User: What is the target, and where does the binder sit on it?

Advisor: The target is PaaY, a bacterial phenylacetic acid degradation protein. The site lies mainly toward its C-terminal end, on a strand and nearby loops. All structures and changes in binding described here are computed, not measured.

User: The target sequence is: MALYEYRGVAPRVHATAYVHPSASIIGDVIVGAGCYIGPGASLRGDFGAIRVGEGSNVQDNCTLHVGHGMTCLLGEWSHVGHGAVVHGARLERNALIGMNAIVMDDAVVGGSAIVAACAFVKSGMQVPAQTLVMGVPARIVRVLTDAELREKVEATNRYCELAAASLATIRRIDMSIGG

The starting binder, a 71-residue minibinder, is: GSQYTKRVKIVPEEKDGEKFYLVEVFYKKKGGKPDSIEIPVPAYKTDAEIVAFFDDMSDRNMDAMVNELND

Backbone model:
């Protein structure tokens, strides 16, 4: 069971979004159309609010959380790679957070920007649109190539397709039957 | 955007066999003093594409660039 009410506030998940049963979505969380929420992902809207824009993915073992009274906002087509942590930040449209990256409070990841795998985006950092940031702490490395921008769109679209296919075809099976 | 005036200088560079442009952006924010930032740009972009990228940059994105590159 993936969805949990907290203090009378229940998550709202669009009918076309896929939420894997081992994910945990708690309290004040809104998940938009076509989103993919992967196995083991934790979206916890207890102290503050979480908003996941249309066409976004929050991959396996990701953590979305936020401090009291604040909002963690993922714009449309956000792409949050395996194991990433987005805490109290805003991702603008089409941003990509690499696997195991950490994005801290009040950071803004600009439109179509890419945060490299394992990067640490410090509190309050403003990542300019269409740039690549890397490292601990993350620094601006360069402007993205047109190929990288195109590849990001394609990768995110594959997760939208995965969401639709998962809704249609994922079924829990009983291991005792497999014999 | 409307808060900045900008001019770019595009310098071909190479590191470890990889070609790129080092783009120096000379800017002035309304009410501020002239200054500059530098950012690498992929070598396959034309000069016109590079100029357009910075000319079309929103004030918020320019703020982000300046804040993070002009420590």
């Amino acid at each position: 069971m993936a969805l949990y009410e907290y203090r009378g506030v229940a998550p709202r998940v669009h009918a076309t979004a896929y939420v894997h049963p081992s994910a945990s979505i708690i309290g004040d969380v809104i998940v938009g159309a076509g989103c993919y929420i992967g196995p083991g992902a934790s979206l916890r809207g207890d102290f503050g609010a979480i908003r996941v824009g249309e066409g976004s993915n929050v991959q396996d073992n990701c953590t979305l959380h936020v401090g009291h009274g604040m909002t963690c906002l993922l714009g449309e087509w956000s792409h949050v790679g395996h194991g990433a942590v987005v805490h109290g930040a805003r991702l603008e449209r089409n941003a990509l957070i690499g696997m195991n990256a950490i994005v801290m409070d009040d950071a803004v990841v600009g439109g179509s920007a890419i945060v490299a795998a394992c990067a640490f985006v410090k509190s309050g950092m403003q990542v300019p649109a269409q740039t690549l940031v890397m490292g601990v702490p993350a620094r601006i490395v360069r402007v993205l190539t047109d190929a990288e921008l195109r590849e990001k769109v394609e990768a995110t679209n594959r997760y939208c397709e995965l969401a639709a296919a998962s809704l249609a075809t994922i079924r829990r099976i009983d291991m005792s039957i497999g014999g | 955007g409307s808060q900045y005036t900008k001019r770019v200088k595009i310098v071909p560079e190479e590191k470890d066999g990889e070609k790129f442009y080092l783009v120096e952006v000379f800017y002035k924010k309304k009410g501020g003093k002239p200054d500059s930032i530098e950012i690498p740009v992929p070598a396959y972009k034309t000069d016109a594409e590079i100029v357009a990228f910075f000319d079309d940059m929103s004030d918020r994105n320019m703020d982000a660039m300046v804040n993070e590159l002009n420590d």

How do they meet?

Advisor: The binder's third strand runs along target Arg142 and Val143, and the following loop reaches Thr145 and Asp146. Its first helix touches target Gln130 and Val143, while its second spans Glu92, Ala129, Pro128 and Ile140.

User: The first step changes binder tyrosine 21 to lysine, proline 40 to aspartate and arginine 60 to lysine. Tyr21 has no steady contact. Pro40 touches target Arg142 and shares a backbone hydrogen bond with Val143, while Arg60 forms a salt bridge with target Glu92, close to Arg90. Could these mutations tighten the predicted hold?

Advisor: Yes, the modelled hold is tighter, and this becomes the baseline. Asp40 keeps the backbone bond, Lys60 keeps the salt bridge, and Lys21 makes no lasting contact. Target Arg142 now meets binder Phe20 instead of position 40. Less repulsion from Arg90 may help, but no single mutation can be credited.

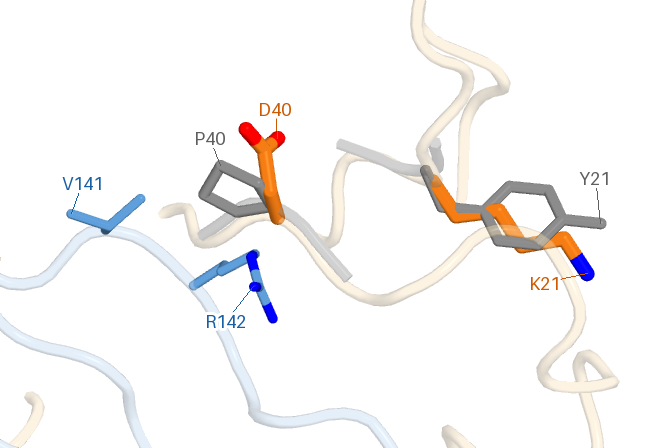
Proline 40 to aspartate and tyrosine 21 to lysine, with target Val141 and Arg142; old side chains are gray, new ones orange and target residues blue. In every panel, a dashed line is a polar contact in that particular model; a bond that most other predictions lack is treated as absent in the text.

User: Binder Asn61 and Met65 both rest on target Pro128, and Asn61 also touches Ala129 and hydrogen-bonds to its backbone. Does changing asparagine 61 to leucine and methionine 65 to tryptophan strengthen predicted binding?

Advisor: No, it gets much weaker, with no reliable placement of the binder. Leucine's side chain cannot hydrogen-bond and tryptophan may be too bulky, so either could be responsible.

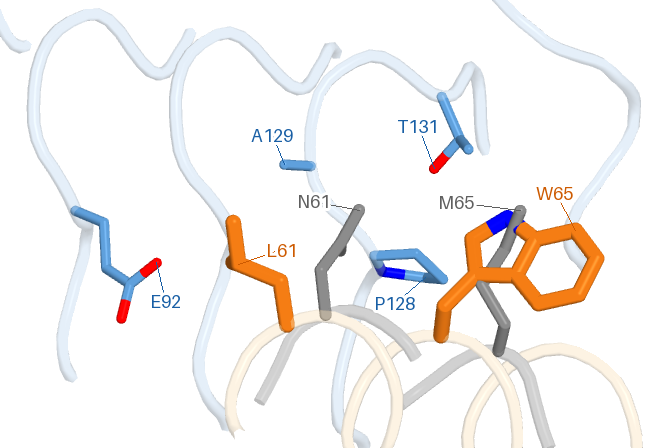
Asparagine 61 to leucine and methionine 65 to tryptophan, overlaid on the baseline pose near target Pro128 and Ala129.

User: Binder Tyr44 lies against target Thr145 and Asp146, hydrogen-bonding to the latter's backbone. Can tyrosine 44 to phenylalanine be regarded as beneficial in the model?

Advisor: No, it is predicted to be highly detrimental, and the docking becomes uncertain. Only a hydroxyl is removed, which suggests that a wholly nonpolar ring suits this polar patch poorly.

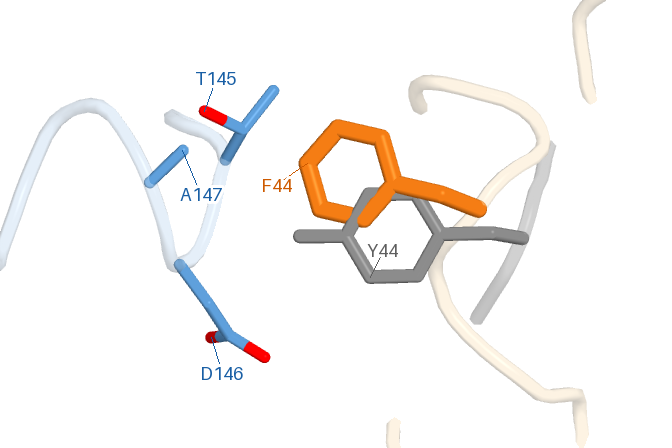
Tyrosine 44 to phenylalanine, overlaid on the baseline pose near target Thr145 and Asp146.

User: Could isoleucine 39 to tryptophan with tyrosine 44 to histidine tighten the modelled hold? Binder Ile39 sits against target Arg142 and Val143, and Tyr44 against Thr145 and Asp146.

Advisor: No, the predicted hold is far looser, and no dependable pose emerges. Tryptophan might crowd the paired strands, though histidine's share is unknown.

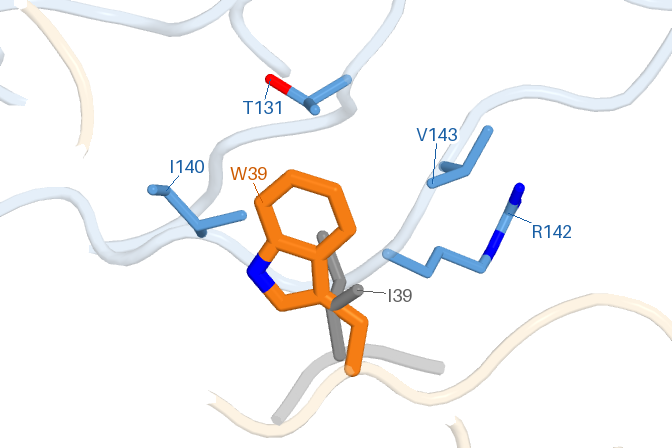
Isoleucine 39 to tryptophan, overlaid on the baseline pose near target Arg142 and Val143.

User: Binder Leu69 touches target Ile140. Does leucine 69 to tyrosine strengthen computed binding?

Advisor: No, it gets weaker. Tyr69 makes no steady contact, so the larger ring apparently fails to reproduce leucine's hydrophobic fit against Ile140.

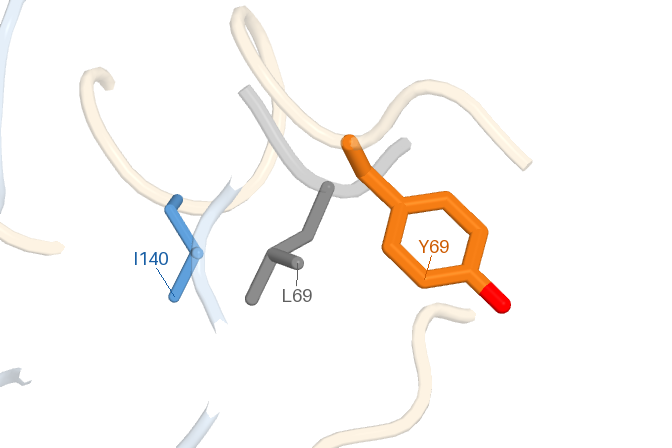
Leucine 69 to tyrosine, with target Ile140.

User: The next step makes aspartate 40 to phenylalanine, methionine 65 to valine and glutamate 68 to leucine. Binder Asp40 bonds backbone to backbone with target Val143, and Met65 touches Pro128. Glu68 lies on target Met125 and Ile140 and hydrogen-bonds to the Gln126 backbone. Is this predicted to be beneficial?

Advisor: No, it is strongly detrimental in the model, leaving the binder's position unresolved. Leucine lacks glutamate's polar tip and valine is a poor helix former, but the three effects cannot be separated.

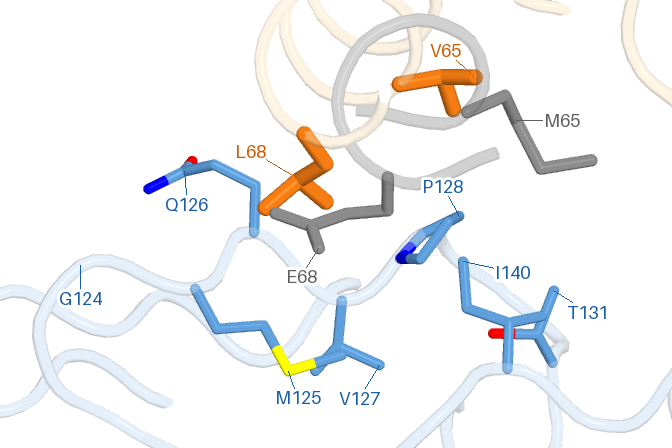
Glutamate 68 to leucine and methionine 65 to valine, overlaid on the baseline pose near target Met125, Gln126, Pro128 and Ile140.

User: Binder Pro42 nestles against target Val143 and Thr145. Could proline 42 to histidine give a tighter predicted hold?

Advisor: No, a far looser one, without a trustworthy pose. Proline's compact, rigid ring probably both fits here and shapes the loop leaving the strand.

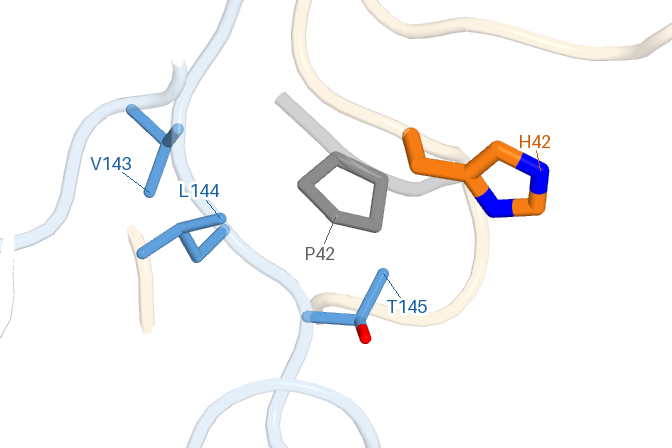
Proline 42 to histidine, overlaid on the baseline pose near target Val143 and Thr145.

User: Do isoleucine 39 to phenylalanine, tyrosine 44 to tryptophan and glutamate 68 to lysine strengthen modelled binding? The old residues meet target Arg142 and Val143, Thr145 and Asp146, and Met125, Gln126 and Ile140, respectively.

Advisor: No, predicted binding falls sharply, and the complex is poorly defined. Two enlarged side chains and a charge reversal arrive together, so the cause stays open.

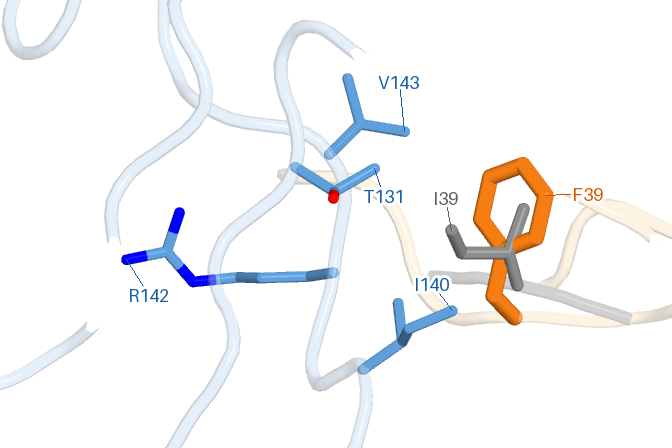
Isoleucine 39 to phenylalanine, overlaid on the baseline pose near target Arg142 and Val143.

User: Binder Lys45 forms a salt bridge with target Asp146, and Phe53 leans on Gln130 and Val143. Are lysine 45 to histidine and phenylalanine 53 to serine expected to benefit engagement?

Advisor: No, they are predicted to be detrimental, and the binder adopts a different pose. His45 touches target Val13 and Ala15, while Ser53 contacts and hydrogen-bonds with His14 and Ala15. Losing both a charge pair and aromatic packing plausibly makes the original site less attractive.

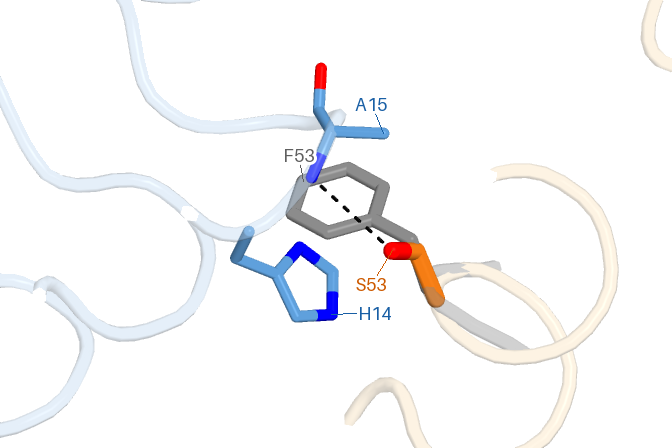
Phenylalanine 53 to serine, with the old binder overlaid on the new pose near target His14 and Ala15.

User: Could lysine 45 to methionine, glutamate 68 to arginine and leucine 69 to glutamate tighten the computed hold? Binder Lys45 pairs with target Asp146, Glu68 meets Met125, Gln126 and Ile140, and Leu69 touches Ile140.

Advisor: No, it loosens greatly, with no convincing arrangement. Methionine cannot form the salt bridge, and glutamate would put charge beside hydrophobic Ile140. Any of the three mutations may contribute.

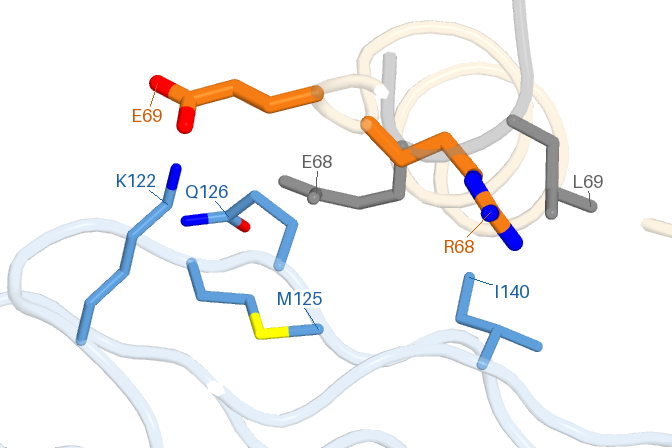
Glutamate 68 to arginine and leucine 69 to glutamate, overlaid on the baseline pose near target Met125, Gln126 and Ile140.

User: Binder Lys60 pairs with target Glu92, and Ala64 lies against Gln126 and Pro128. Does lysine 60 to arginine with alanine 64 to valine strengthen predicted binding?

Advisor: No, it becomes much weaker, and the pose is unreliable. The starting design accommodates Arg60, so suspicion falls more on branched valine crowding a close contact, though that mutation is not isolated.

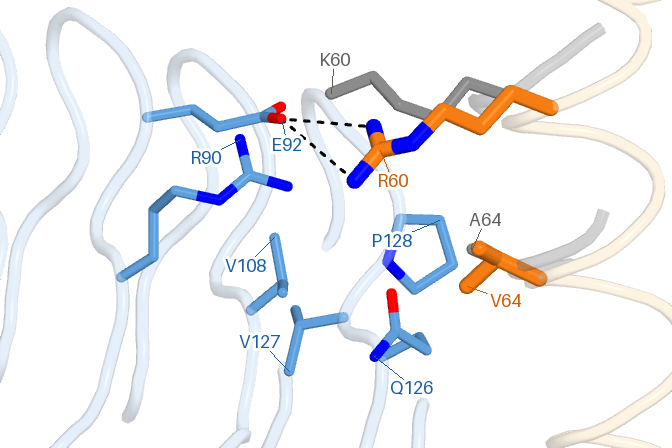
Alanine 64 to valine and lysine 60 to arginine, with target Arg90, Glu92, Gln126 and Pro128.

User: Can phenylalanine 53 to serine alone be regarded as beneficial in the model? Binder Phe53 still touches target Gln130 and Val143.

Advisor: No, it is predicted to be very detrimental, with no settled binding mode. This isolates position 53, where serine is probably too small and polar to cover Val143.

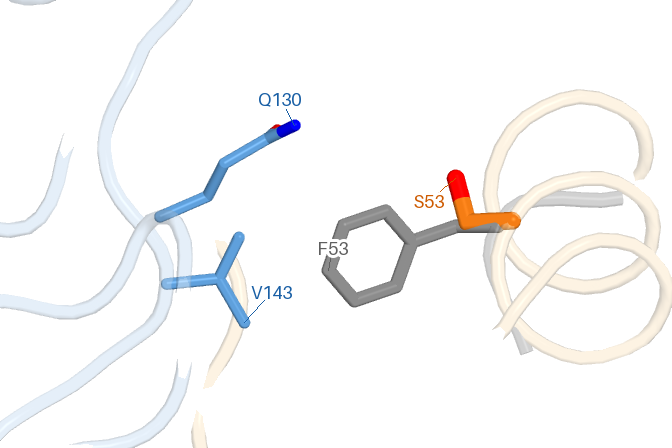
Phenylalanine 53 to serine, overlaid on the baseline pose near target Gln130 and Val143.

User: Could tyrosine 44 to glutamate tighten the predicted hold? Binder Tyr44 has its contacts with target Thr145 and Asp146, including the hydrogen bond.

Advisor: Yes, the modelled hold is far tighter, and this is the new baseline. Glu44 keeps only the Thr145 contact, so neither the ring nor its hydrogen bond is essential. A flexible polar side chain may suit this spot, but the contacts do not explain the gain, especially with negative Asp146 nearby.

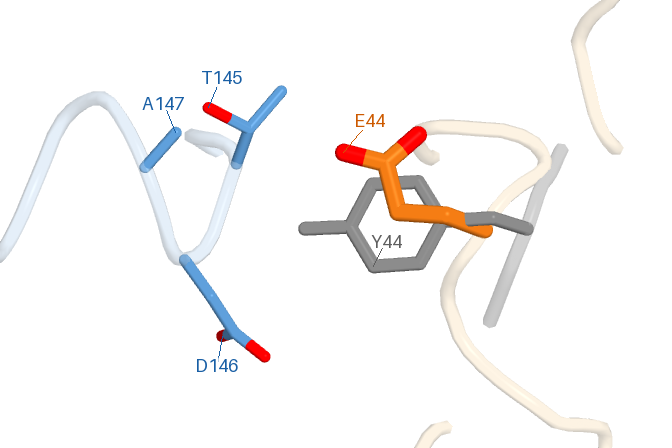
Tyrosine 44 to glutamate, with target Thr145 and Asp146.

User: Binder Ile39 rests on target Arg142 and Val143, and Glu44 on Thr145. Do isoleucine 39 to alanine and glutamate 44 to aspartate strengthen computed binding?

Advisor: No, it weakens greatly, and the placement becomes doubtful. Both side chains shrink, so lost strand packing, shorter reach or both could explain it.

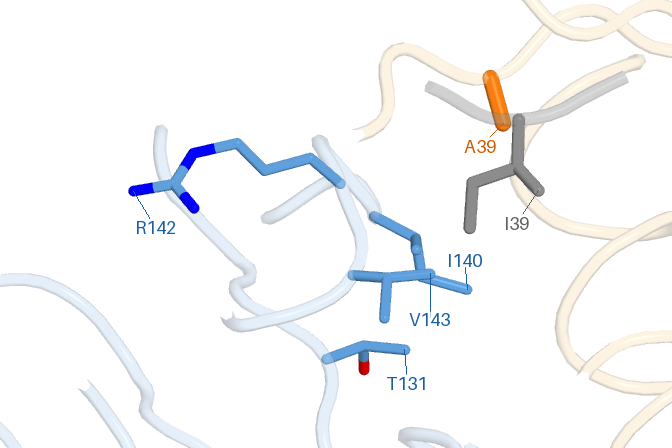
Isoleucine 39 to alanine, with target Arg142 and Val143.

User: Is lysine 45 to isoleucine expected to be beneficial? Binder Lys45 has the salt bridge to target Asp146.

Advisor: No, the prediction is strongly detrimental, with no credible pose. Together with the histidine and methionine variants, this suggests that Asp146 needs a positive partner.

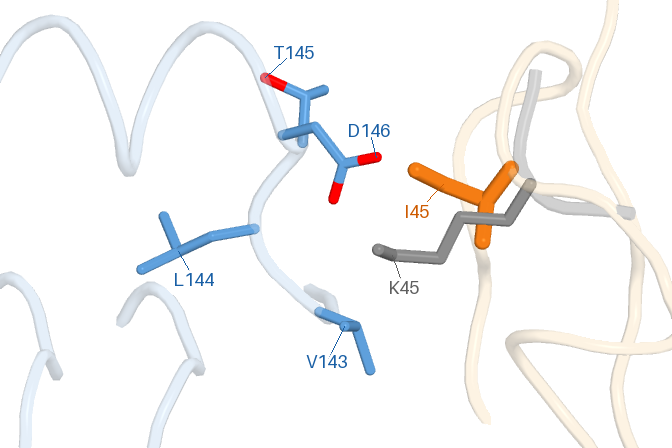
Lysine 45 to isoleucine, overlaid on the baseline pose near target Thr145 and Asp146.

User: Could leucine 69 to isoleucine tighten the modelled hold? Binder Leu69 contacts target Ile140.

Advisor: No, the predicted hold is much looser. Ile69 still touches Ile140, and its backbone hydrogen-bonds to target Arg139. Other contacts appear, including a salt bridge from binder Glu68 to target Lys122, but Ile39 loses target Val143 and Phe53 loses Gln130. Branching nearer the backbone may shift the helix at the expense of central packing.

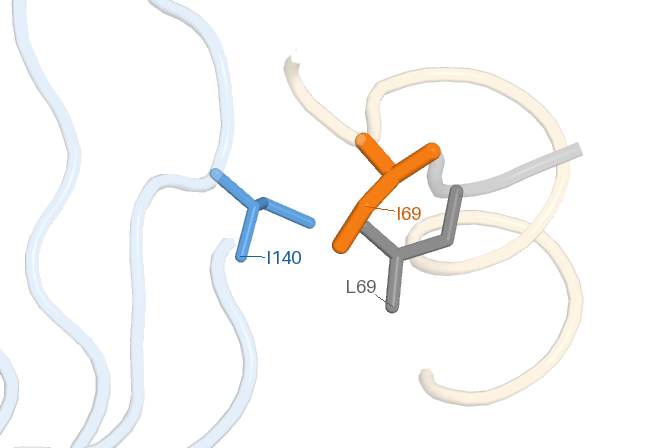
Leucine 69 to isoleucine, with target Ile140.

User: Binder Met65 touches target Pro128, and Glu68 touches Met125 and Ile140. Do methionine 65 to leucine and glutamate 68 to aspartate strengthen predicted binding?

Advisor: No, it gets far weaker. Leu65 reaches both Pro128 and Ile140. Asp68 leaves Met125, gains a salt bridge with target Arg139, and hydrogen-bonds with Arg139 and Ile140. Yet binder Ile39 again loses target Val143, hinting that the new contacts do not compensate for disturbed strand packing.

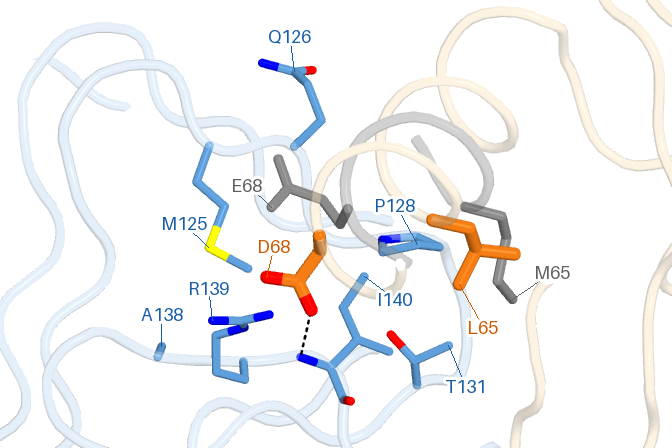
Glutamate 68 to aspartate and methionine 65 to leucine, with target Met125, Pro128, Arg139 and Ile140.

User: Binder Glu13, in the first strand, and Asp55, in the first helix, have no steady target contacts. Are glutamate 13 to lysine and aspartate 55 to serine predicted to be beneficial?

Advisor: Yes, they are beneficial in the model and join the baseline. Neither new residue makes a lasting contact, so the interface offers no explanation. A more positive overall charge or an effect on the fold is possible.

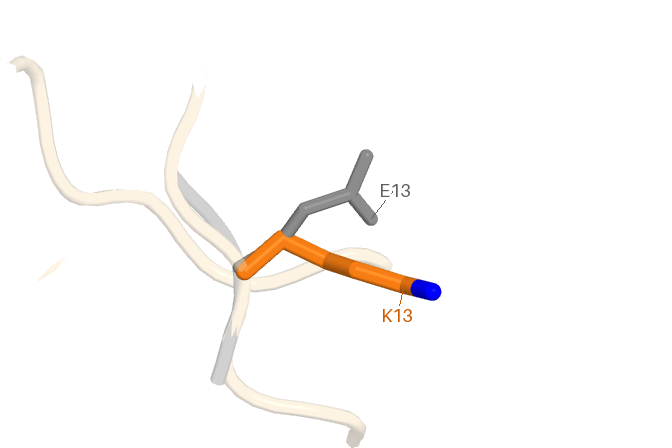
Glutamate 13 to lysine, with no target residue close enough to be drawn.

User: Which design comes out best?

Advisor: This last baseline, carrying Lys13, Lys21, Asp40, Glu44, Ser55 and Lys60. It is predicted to bind far better than the start, with a confidently modelled interface.

Its sequence is: GSQYTKRVKIVPKEKDGEKFKLVEVFYKKKGGKPDSIEIDVPAEKTDAEIVAFFSDMSDKNMDAMVNELND

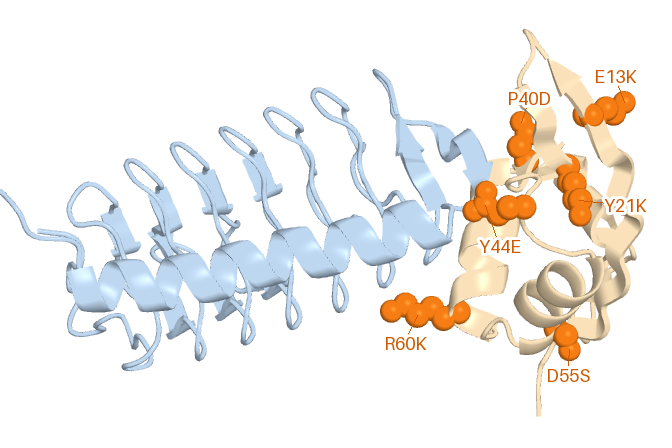
The whole final complex, with the target pale blue, the binder pale orange and side chains that differ from the start as orange spheres.

User: What does this target want from a binder?

Advisor: The predictions favor a strand hydrogen-bonded through position 40 to the backbone of target Val143, with hydrophobic binder Ile39, Val41, Pro42 and Phe53 gathered around that valine. In the loop, they favor glutamate at 44 beside target Thr145 and positive Lys45 opposite Asp146.

Along the second helix, the favored design has Lys60 for target Glu92, polar Asn61 for the Ala129 backbone, small Ala64 and flexible Met65 on Pro128, Glu68 by Met125 and Gln126, and Leu69 on Ile140. Support for positions 39, 40, 60, 61, 64, 65 and 68 comes only from combined mutations, and Val41 is never varied.

The predictions argue against histidine at 42, phenylalanine at 44, losing the charge at 45 or the ring at 53, and tyrosine or isoleucine at 69. They also discourage gaining peripheral contacts at the cost of packing on target Val143.